# Nanobody mutations against a bacterial DUF1844 protein

How can a binder cover exposed hydrophobic side chains while satisfying the acidic and polar groups among them? That is the problem posed by this largely helical site on a bacterial DUF1844 domain-containing protein. All structures and binding changes described here are computed, not measured.

Target sequence: MTDDKKAHTEDAGGKPQTSGSPPLPTINFATFIFSLNSSALVQLGMMEDPMTGQKTKNLPMAKQTIDVISMLEEKTRGNLDGDEAAMIKNILYDLRILYVKEKG

Starting nanobody, the first lead: QVQLVESGGGLVQPGGSLRLSCAASGFNFEASVMYWVRQPPGKGLEWVSGIENVDGVTIYADSVEGRFTIIRDNDKKMVYLQMTSLKTEDTAVYYCAKGYQLLSRRGIKYEGQGTQVTVSS

In silico complex, binder last:
């Protein structure tokens, strides 16, 4: 019964290898904005930092990341499809609410 | 027109496995977070899992973590829910849904008819 420790799912990173994952994600507006959103959520303490495995807040960095997303929304106005525009606006709305709540 | 078509439900015994599928069309799939939500008999909707477009970023309700895996295929515009170690509490109609923020339920849209999963001995 040595399940291989599959227990190793406790492997902290969790990362299937090649079996299902493409080598690199496609880079486009949506994937870039989602990656910034994930960074902001980590910096707000809502998700674990993938480098440390812990949730910690860095509100100055969270605000900077939110400001980057806000600048991108402004610079891309008029050049997004409807779903892209809705995505970035909803992400900003939610991140700003979270920032205010965490700042206190 | 947004369309989300769920399939793959059925009757299964406790401890069994099942894989649900969701075919998506009518919207920019790559700009969407995709979710599974479920409605147990006689209860309201409850969130099950979500997956962002960026590889590997997923979240799960505590009650299913370790047993369910959400997967998306952007080329085919499909979302899947691989369910294992099923329990009678997992009995519900399962719906595919879309939204824009992984940790927010605001703006989540449910468009399909759902697919029934029944776990019963």
């Amino acid at each position: 019964m040595t399940d291989d420790k599959k227990a190793h799912t406790e492997d902290a990173g969790g990362k299937p290898q090649t079996s299902g994952s493409p080598p690199l994600p496609t880079i486009n507006f949506a994937t870039f904005i989602f990656s910034l959103n994930s960074s902001a959520l980590v910096q707000l303490g809502m998700m674990e930092d993938p480098m440390t495995g812990q949730k910690t807040k860095n509100l100055p960095m969270a605000k900077q990341t939110i400001d980057v997303i806000s600048m991108l929304e402004e610079k891309t106005r008029g050049n997004l499809d409807g779903d892209e525009a809705a995505m970035i606006k909803n992400i900003l709305y939610d991140l700003r609410i979270l920032y205010v709540k965490e700042k206190g | 027109q947004v369309q989300l078509v769920e399939s793959g439900g059925g009757l299964v015994q406790p401890g069994g496995s099942l894989r649900l599928s969701c075919a998506a069309s009518g919207f920019n799939f790559e700009a969407s977070v995709m979710y599974w939500v479920r409605q147990p008999p006689g209860k309201g909707l409850e969130w099950v899992s979500g997956i962002e477009n960026v590889d590997g970023v997923t979240i799960y309700a505590d009650s299913v973590e370790g047993r369910f895996t959400i997967i998306r295929d952007n080329d085919k515009k499909m979302v899947y829910l691989q369910m294992t170690s099923l329990k009678t509490e997992d009995t519900a109609v399962y719906y595919c849904a879309k939204g824009y923020q992984l940790l927010s339920r605001r703006g989540i849209k449910y468009e399909g008819q759902g697919t029934q999963v029944t776990v019963s001995s």

Numbering is sequential along each chain and follows no antibody scheme.

## Valine 33 to alanine

Binder Val33 rests against target Phe34. With alanine there, would you expect a stronger or weaker binder?

Weaker, by prediction. The mutant cannot be placed reliably, perhaps because alanine leaves the aromatic ring poorly covered.

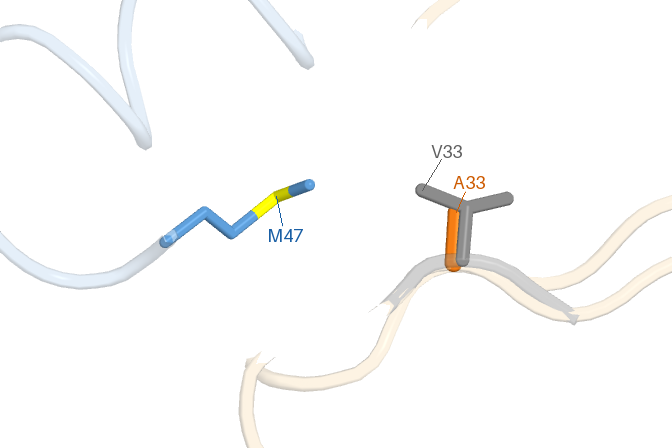
Valine 33 to alanine near target Met47, with the old side chain gray, the new orange and target residues blue. In every panel, a dashed line is a polar contact in that particular model; the discussion ignores those that don't recur across predictions.

## Valine 54 to alanine

Binder Val54 contacts target Thr31 and Phe34. Is binding impaired by alanine?

No, predicted binding is preserved, and the lead stands. Alanine makes no lasting contact, suggesting that this packing is dispensable.

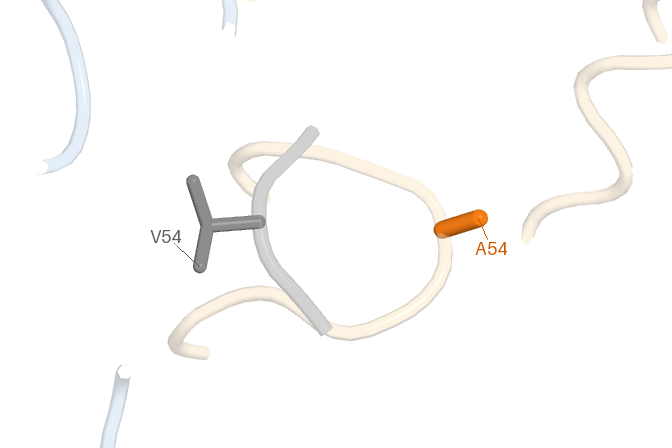
Valine 54 to alanine, with no target residue close enough to show.

## Aspartate 55 to serine

Binder Asp55 grazes target Pro25. Where does the serine mutant belong: stronger binder, weaker binder or no change?

No predicted change, so aspartate stays. The binder shifts and serine finds no steady partner; there was probably little to lose.

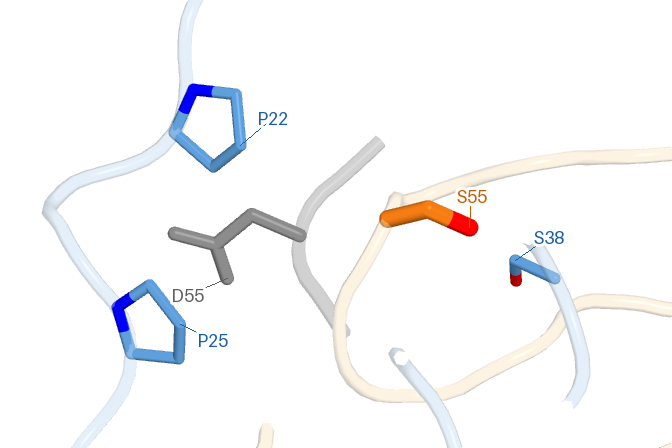
Aspartate 55 to serine near target Pro22, Pro25 and Ser38.

## Tyrosine 100 to lysine

Binder Tyr100 hydrogen-bonds to target Asp83 and lies against Ala86, Met87 and Asn90. Would lysine be a gain or a loss?

A large predicted loss, with no dependable binding geometry. Despite the nearby acid, a flexible cation apparently cannot replace the broad ring.

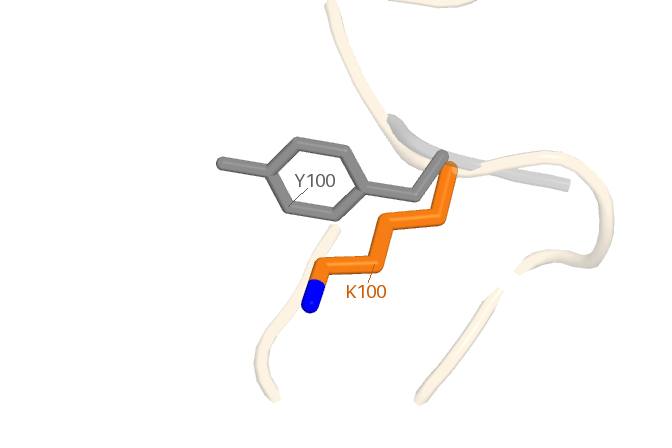
Tyrosine 100 to lysine, with no target residue close enough to show.

## Tyrosine 100 to leucine

If leucine replaced that same ring along target Asp83, Ala86, Met87 and Asn90, would binding be stronger or weaker?

Far weaker, as modelled, and placement is uncertain. Hydrophobicity alone seems insufficient: tyrosine's shape, hydroxyl or both may matter.

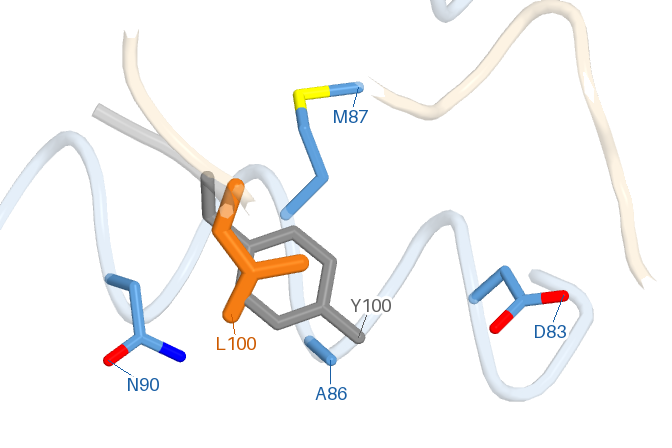
Tyrosine 100 to leucine near target Asp83, Ala86, Met87 and Asn90.

## Alanine 31 to tyrosine

Binder Ala31 sits against target Asp83 and Glu84. Does tyrosine impair binding?

Yes, predicted binding suffers. No convincing complex emerges, possibly because the ring overfills a space suited to a methyl group.

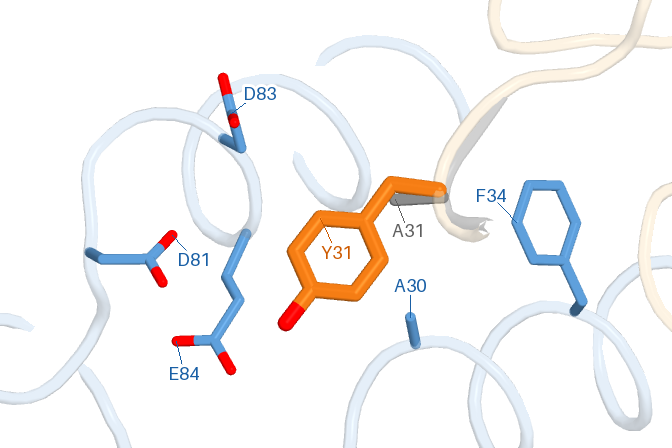
Alanine 31 to tyrosine near target Phe34, Asp83 and Glu84.

## Lysine 98 to histidine

Binder Lys98 forms a salt bridge with target Asp83. Would you class the histidine mutant as stronger, weaker or unchanged?

Unchanged in the prediction, so lysine remains. The binder shifts and histidine holds no steady contact, implying that the bridge contributes little.

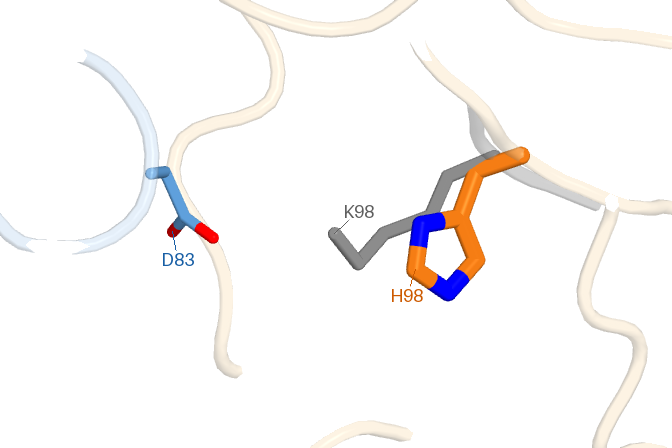
Lysine 98 to histidine near target Asp83.

## Alanine 31 to phenylalanine

Would phenylalanine in place of binder Ala31, beside target Asp83 and Glu84, be a gain or a loss?

A large computed loss, without a reliable arrangement. Both aromatic replacements fare poorly, which points to bulk as the likely problem.

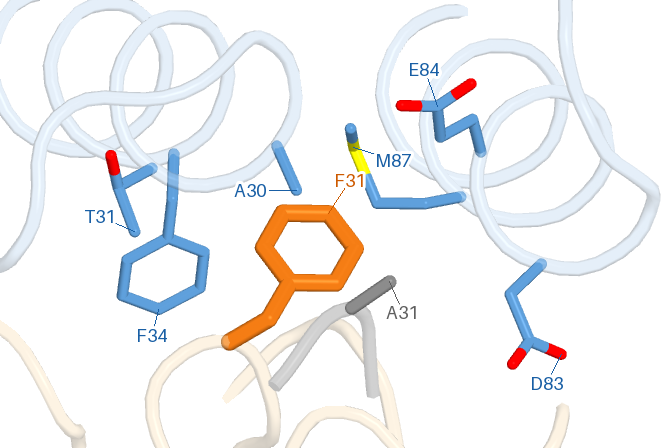
Alanine 31 to phenylalanine near target Phe34, Asp83, Glu84 and Met87.

## Valine 33 to isoleucine

If binder Val33, which meets target Phe34, became isoleucine, would the binder be stronger or weaker?

Weaker, as computed, with uncertain docking. Since alanine also loses, the position may require a close fit to valine's size.

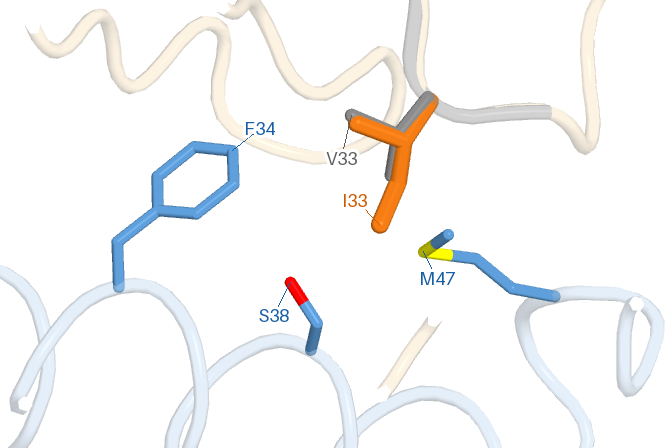
Valine 33 to isoleucine near target Phe34, Ser38 and Met47.

## Glutamate 30 to aspartate

Binder Glu30 hydrogen-bonds to target Asn28. Is binding impaired by aspartate?

Not at all; predicted binding improves, making this the current lead. The bond persists, while binder Ala31 gains target Met87 and binder Val54 loses target Thr31. The shorter acid may sacrifice less flexibility to make the same bond.

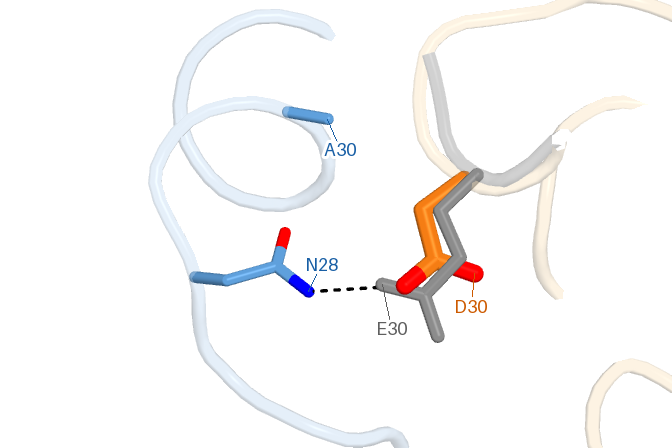
Glutamate 30 to aspartate near target Asn28 and Ala30.

## Valine 57 to phenylalanine

Binder Val57 only brushes target Ser38. Which bin suits phenylalanine: stronger, weaker or no change?

No change is predicted, and the lead keeps valine. The binder shifts, Phe57 meets target Ser38 and Met47, and binder Val54 regains target Thr31. Why the extra packing brings no benefit is unclear.

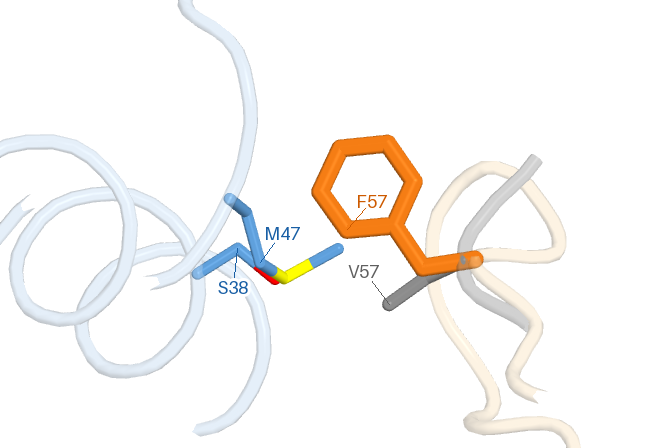
Valine 57 to phenylalanine near target Ser38 and Met47.

## Serine 104 to arginine

Binder Ser104 hydrogen-bonds to target Asp94. Would arginine be a gain or a loss?

A large loss in predicted binding, with no trustworthy placement. Arginine complements the charge but may be too long to fit.

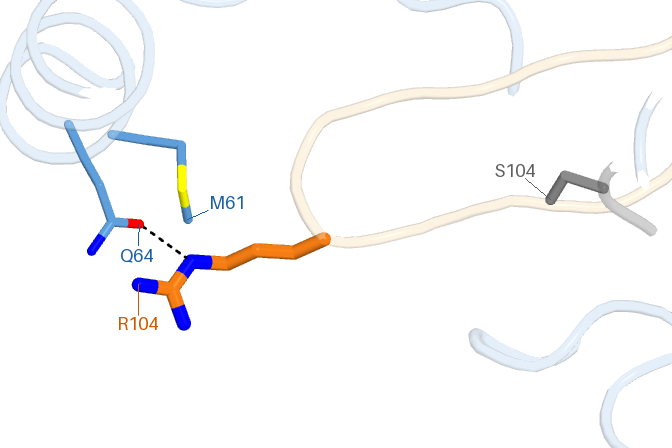
Serine 104 to arginine near target Met61 and Gln64.

## Asparagine 28 to threonine and glutamine 101 to tyrosine

Binder Asn28 hydrogen-bonds to target Asp81 and Asp83; binder Gln101 bonds to target Asn37 and contacts Asp94. With threonine and tyrosine respectively, would binding be stronger or weaker?

Far weaker, by prediction, and the complex is poorly defined. Lost hydrogen bonds or crowding could be responsible, but neither mutation can be blamed individually.

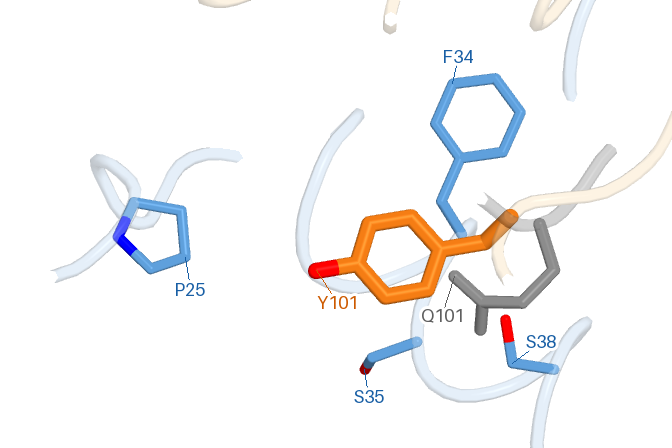
Glutamine 101 to tyrosine near target Pro25, Phe34, Ser35 and Ser38.

## Serine 32 to tyrosine

Binder Ser32 scarcely reaches target Phe34. Does tyrosine impair binding?

No, modelled binding is enhanced, and the mutant becomes the current lead. Tyr32 lies against target Asp83 and hydrogen-bonds to it, so its longer reach probably helps. Binder Gln101 gains target Leu41, although binder Ala31 loses target Glu84 and binder Ser104 loses its bond to target Asp94.

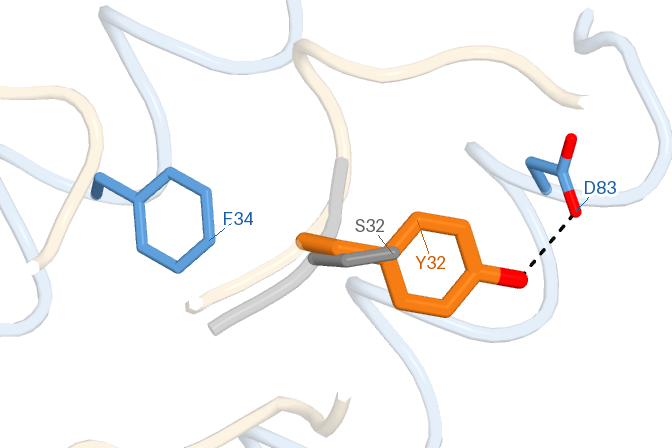
Serine 32 to tyrosine near target Phe34 and Asp83.

## Asparagine 53 to proline and valine 57 to phenylalanine

Binder Asn53 contacts target Phe34, and binder Val57 now skims target Met47. How would you sort proline and phenylalanine together: stronger, weaker or unchanged?

Stronger, as predicted; both join the current lead. Pro53 keeps target Phe34, while Phe57 covers target Ser38, Val42 and Met47. As the binder shifts, its Asp30 gains target Thr31 and its Leu103 gains target Met47; its Asn28 loses target Asp81 and its Glu52 loses target Phe34. Proline may stiffen the loop and seat the ring, but this pair cannot separate their contributions.

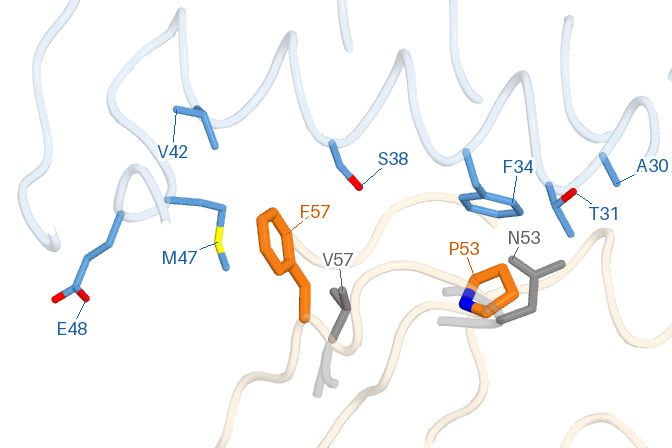
Asparagine 53 to proline and valine 57 to phenylalanine near target Phe34, Ser38, Val42 and Met47.

## Serine 104 to lysine

Binder Ser104 now makes only glancing contact with target Asp94. Would lysine be a gain or a loss?

A large predicted loss, leaving no credible docking. As with arginine, a long cation seems ill suited to this space.

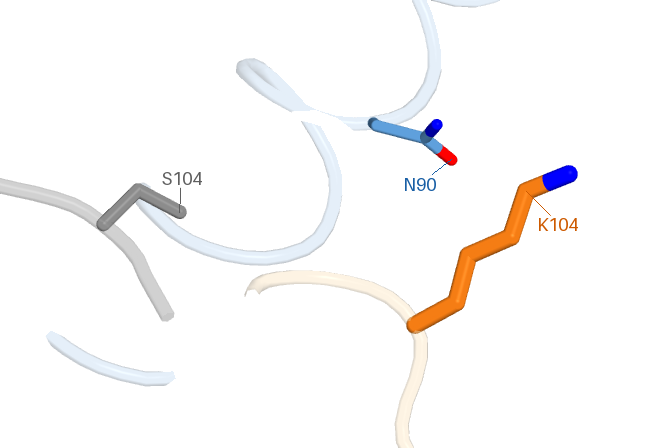
Serine 104 to lysine near target Asn90.

## Leucine 103 to tryptophan

Binder Leu103 nestles among target Leu41, Met46 and Met47. Would tryptophan make a stronger or weaker binder?

Weaker, as modelled. Trp103 retains only target Leu41, and binder Glu52, Phe57 and Gln101 lose their respective interactions with target Asn37, Val42 and Leu41. The binder shifts, probably displaced by the bulky ring.

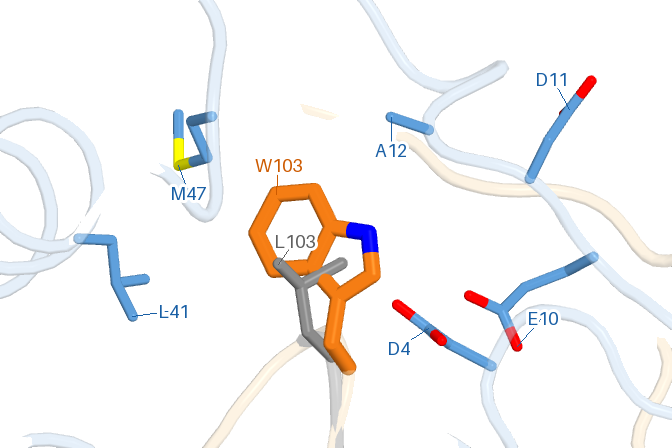
Leucine 103 to tryptophan near target Leu41 and Met47.

## Isoleucine 59 to aspartate

Binder Ile59 has no consistent target contact. Is binding impaired by aspartate?

On the contrary, predicted binding improves, and the current lead adopts it. Asp59 also lacks a steady partner, so contacts do not explain the gain.

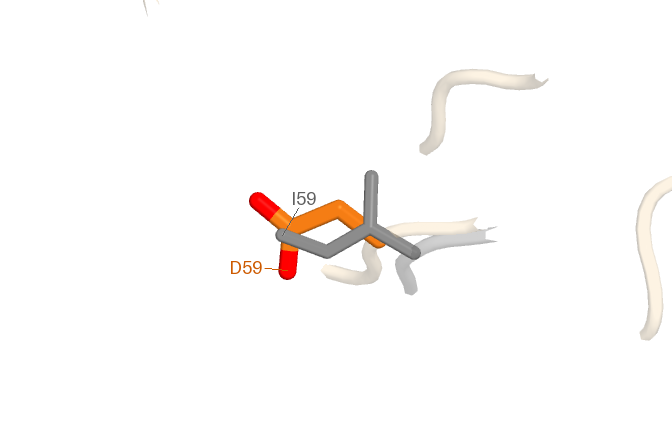
Isoleucine 59 to aspartate, with no target residue close enough to show.

## Glutamate 52 to methionine

Binder Glu52 hydrogen-bonds to target Asn37 and Ser38. Where does methionine fall: stronger, weaker or no change?

Stronger, by prediction, and it is kept. Met52 fits against target Phe34, Asn37 and Ser38; the binder shifts, and its Ser104 again bonds to target Asp94. Burying a neutral side chain probably costs less than stripping water from a carboxylate.

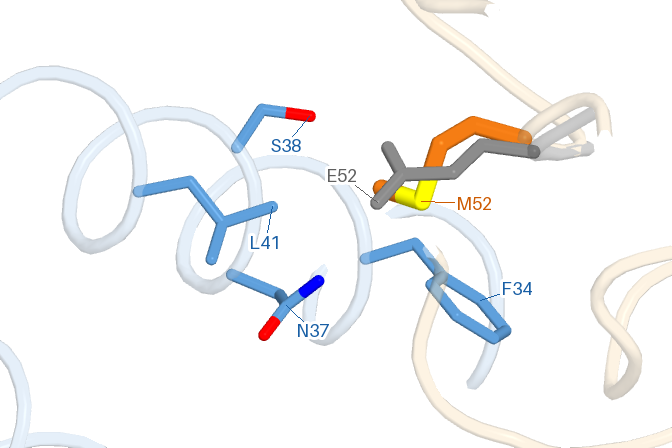
Glutamate 52 to methionine near target Phe34, Asn37, Ser38 and Leu41.

## What this target wants from a binder

The best design carries Asp30, Tyr32, Met52, Pro53, Phe57 and Asp59. Its predicted binding is far better than the starting nanobody's, and its interface is modelled with confidence.

Final sequence: QVQLVESGGGLVQPGGSLRLSCAASGFNFDAYVMYWVRQPPGKGLEWVSGIMPVDGFTDYADSVEGRFTIIRDNDKKMVYLQMTSLKTEDTAVYYCAKGYQLLSRRGIKYEGQGTQVTVSS

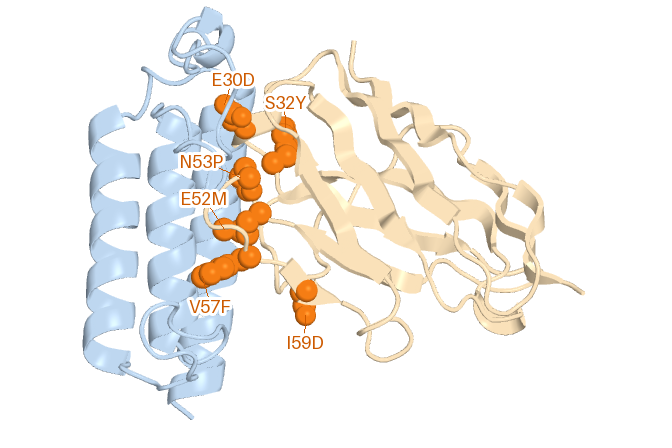
The final complex, with the target pale blue, the binder pale orange and mutated side chains as orange spheres.

The predictions favor well-fitted hydrophobic packing: binder Val33, Met52 and Pro53 around target Phe34, and binder Phe57 and Leu103 across target Leu41, Val42, Met46 and Met47. They also favor binder Tyr100 along target Ala86, Met87 and Asn90.

The preferred polar pairings put a short acid, binder Asp30, at target Asn28 and a far-reaching hydroxyl, binder Tyr32, at target Asp83. Binder Gln101, Ser104 and Arg106 surround target Asp94, although Arg106 is untested and Gln101 is never changed alone.

The predictions argue against aromatic rings at binder position 31, resizing Val33, lysine or leucine at 100, tryptophan at 103, and long cations at 104. Even beside the target's acids, fit appears to matter more than added positive charge.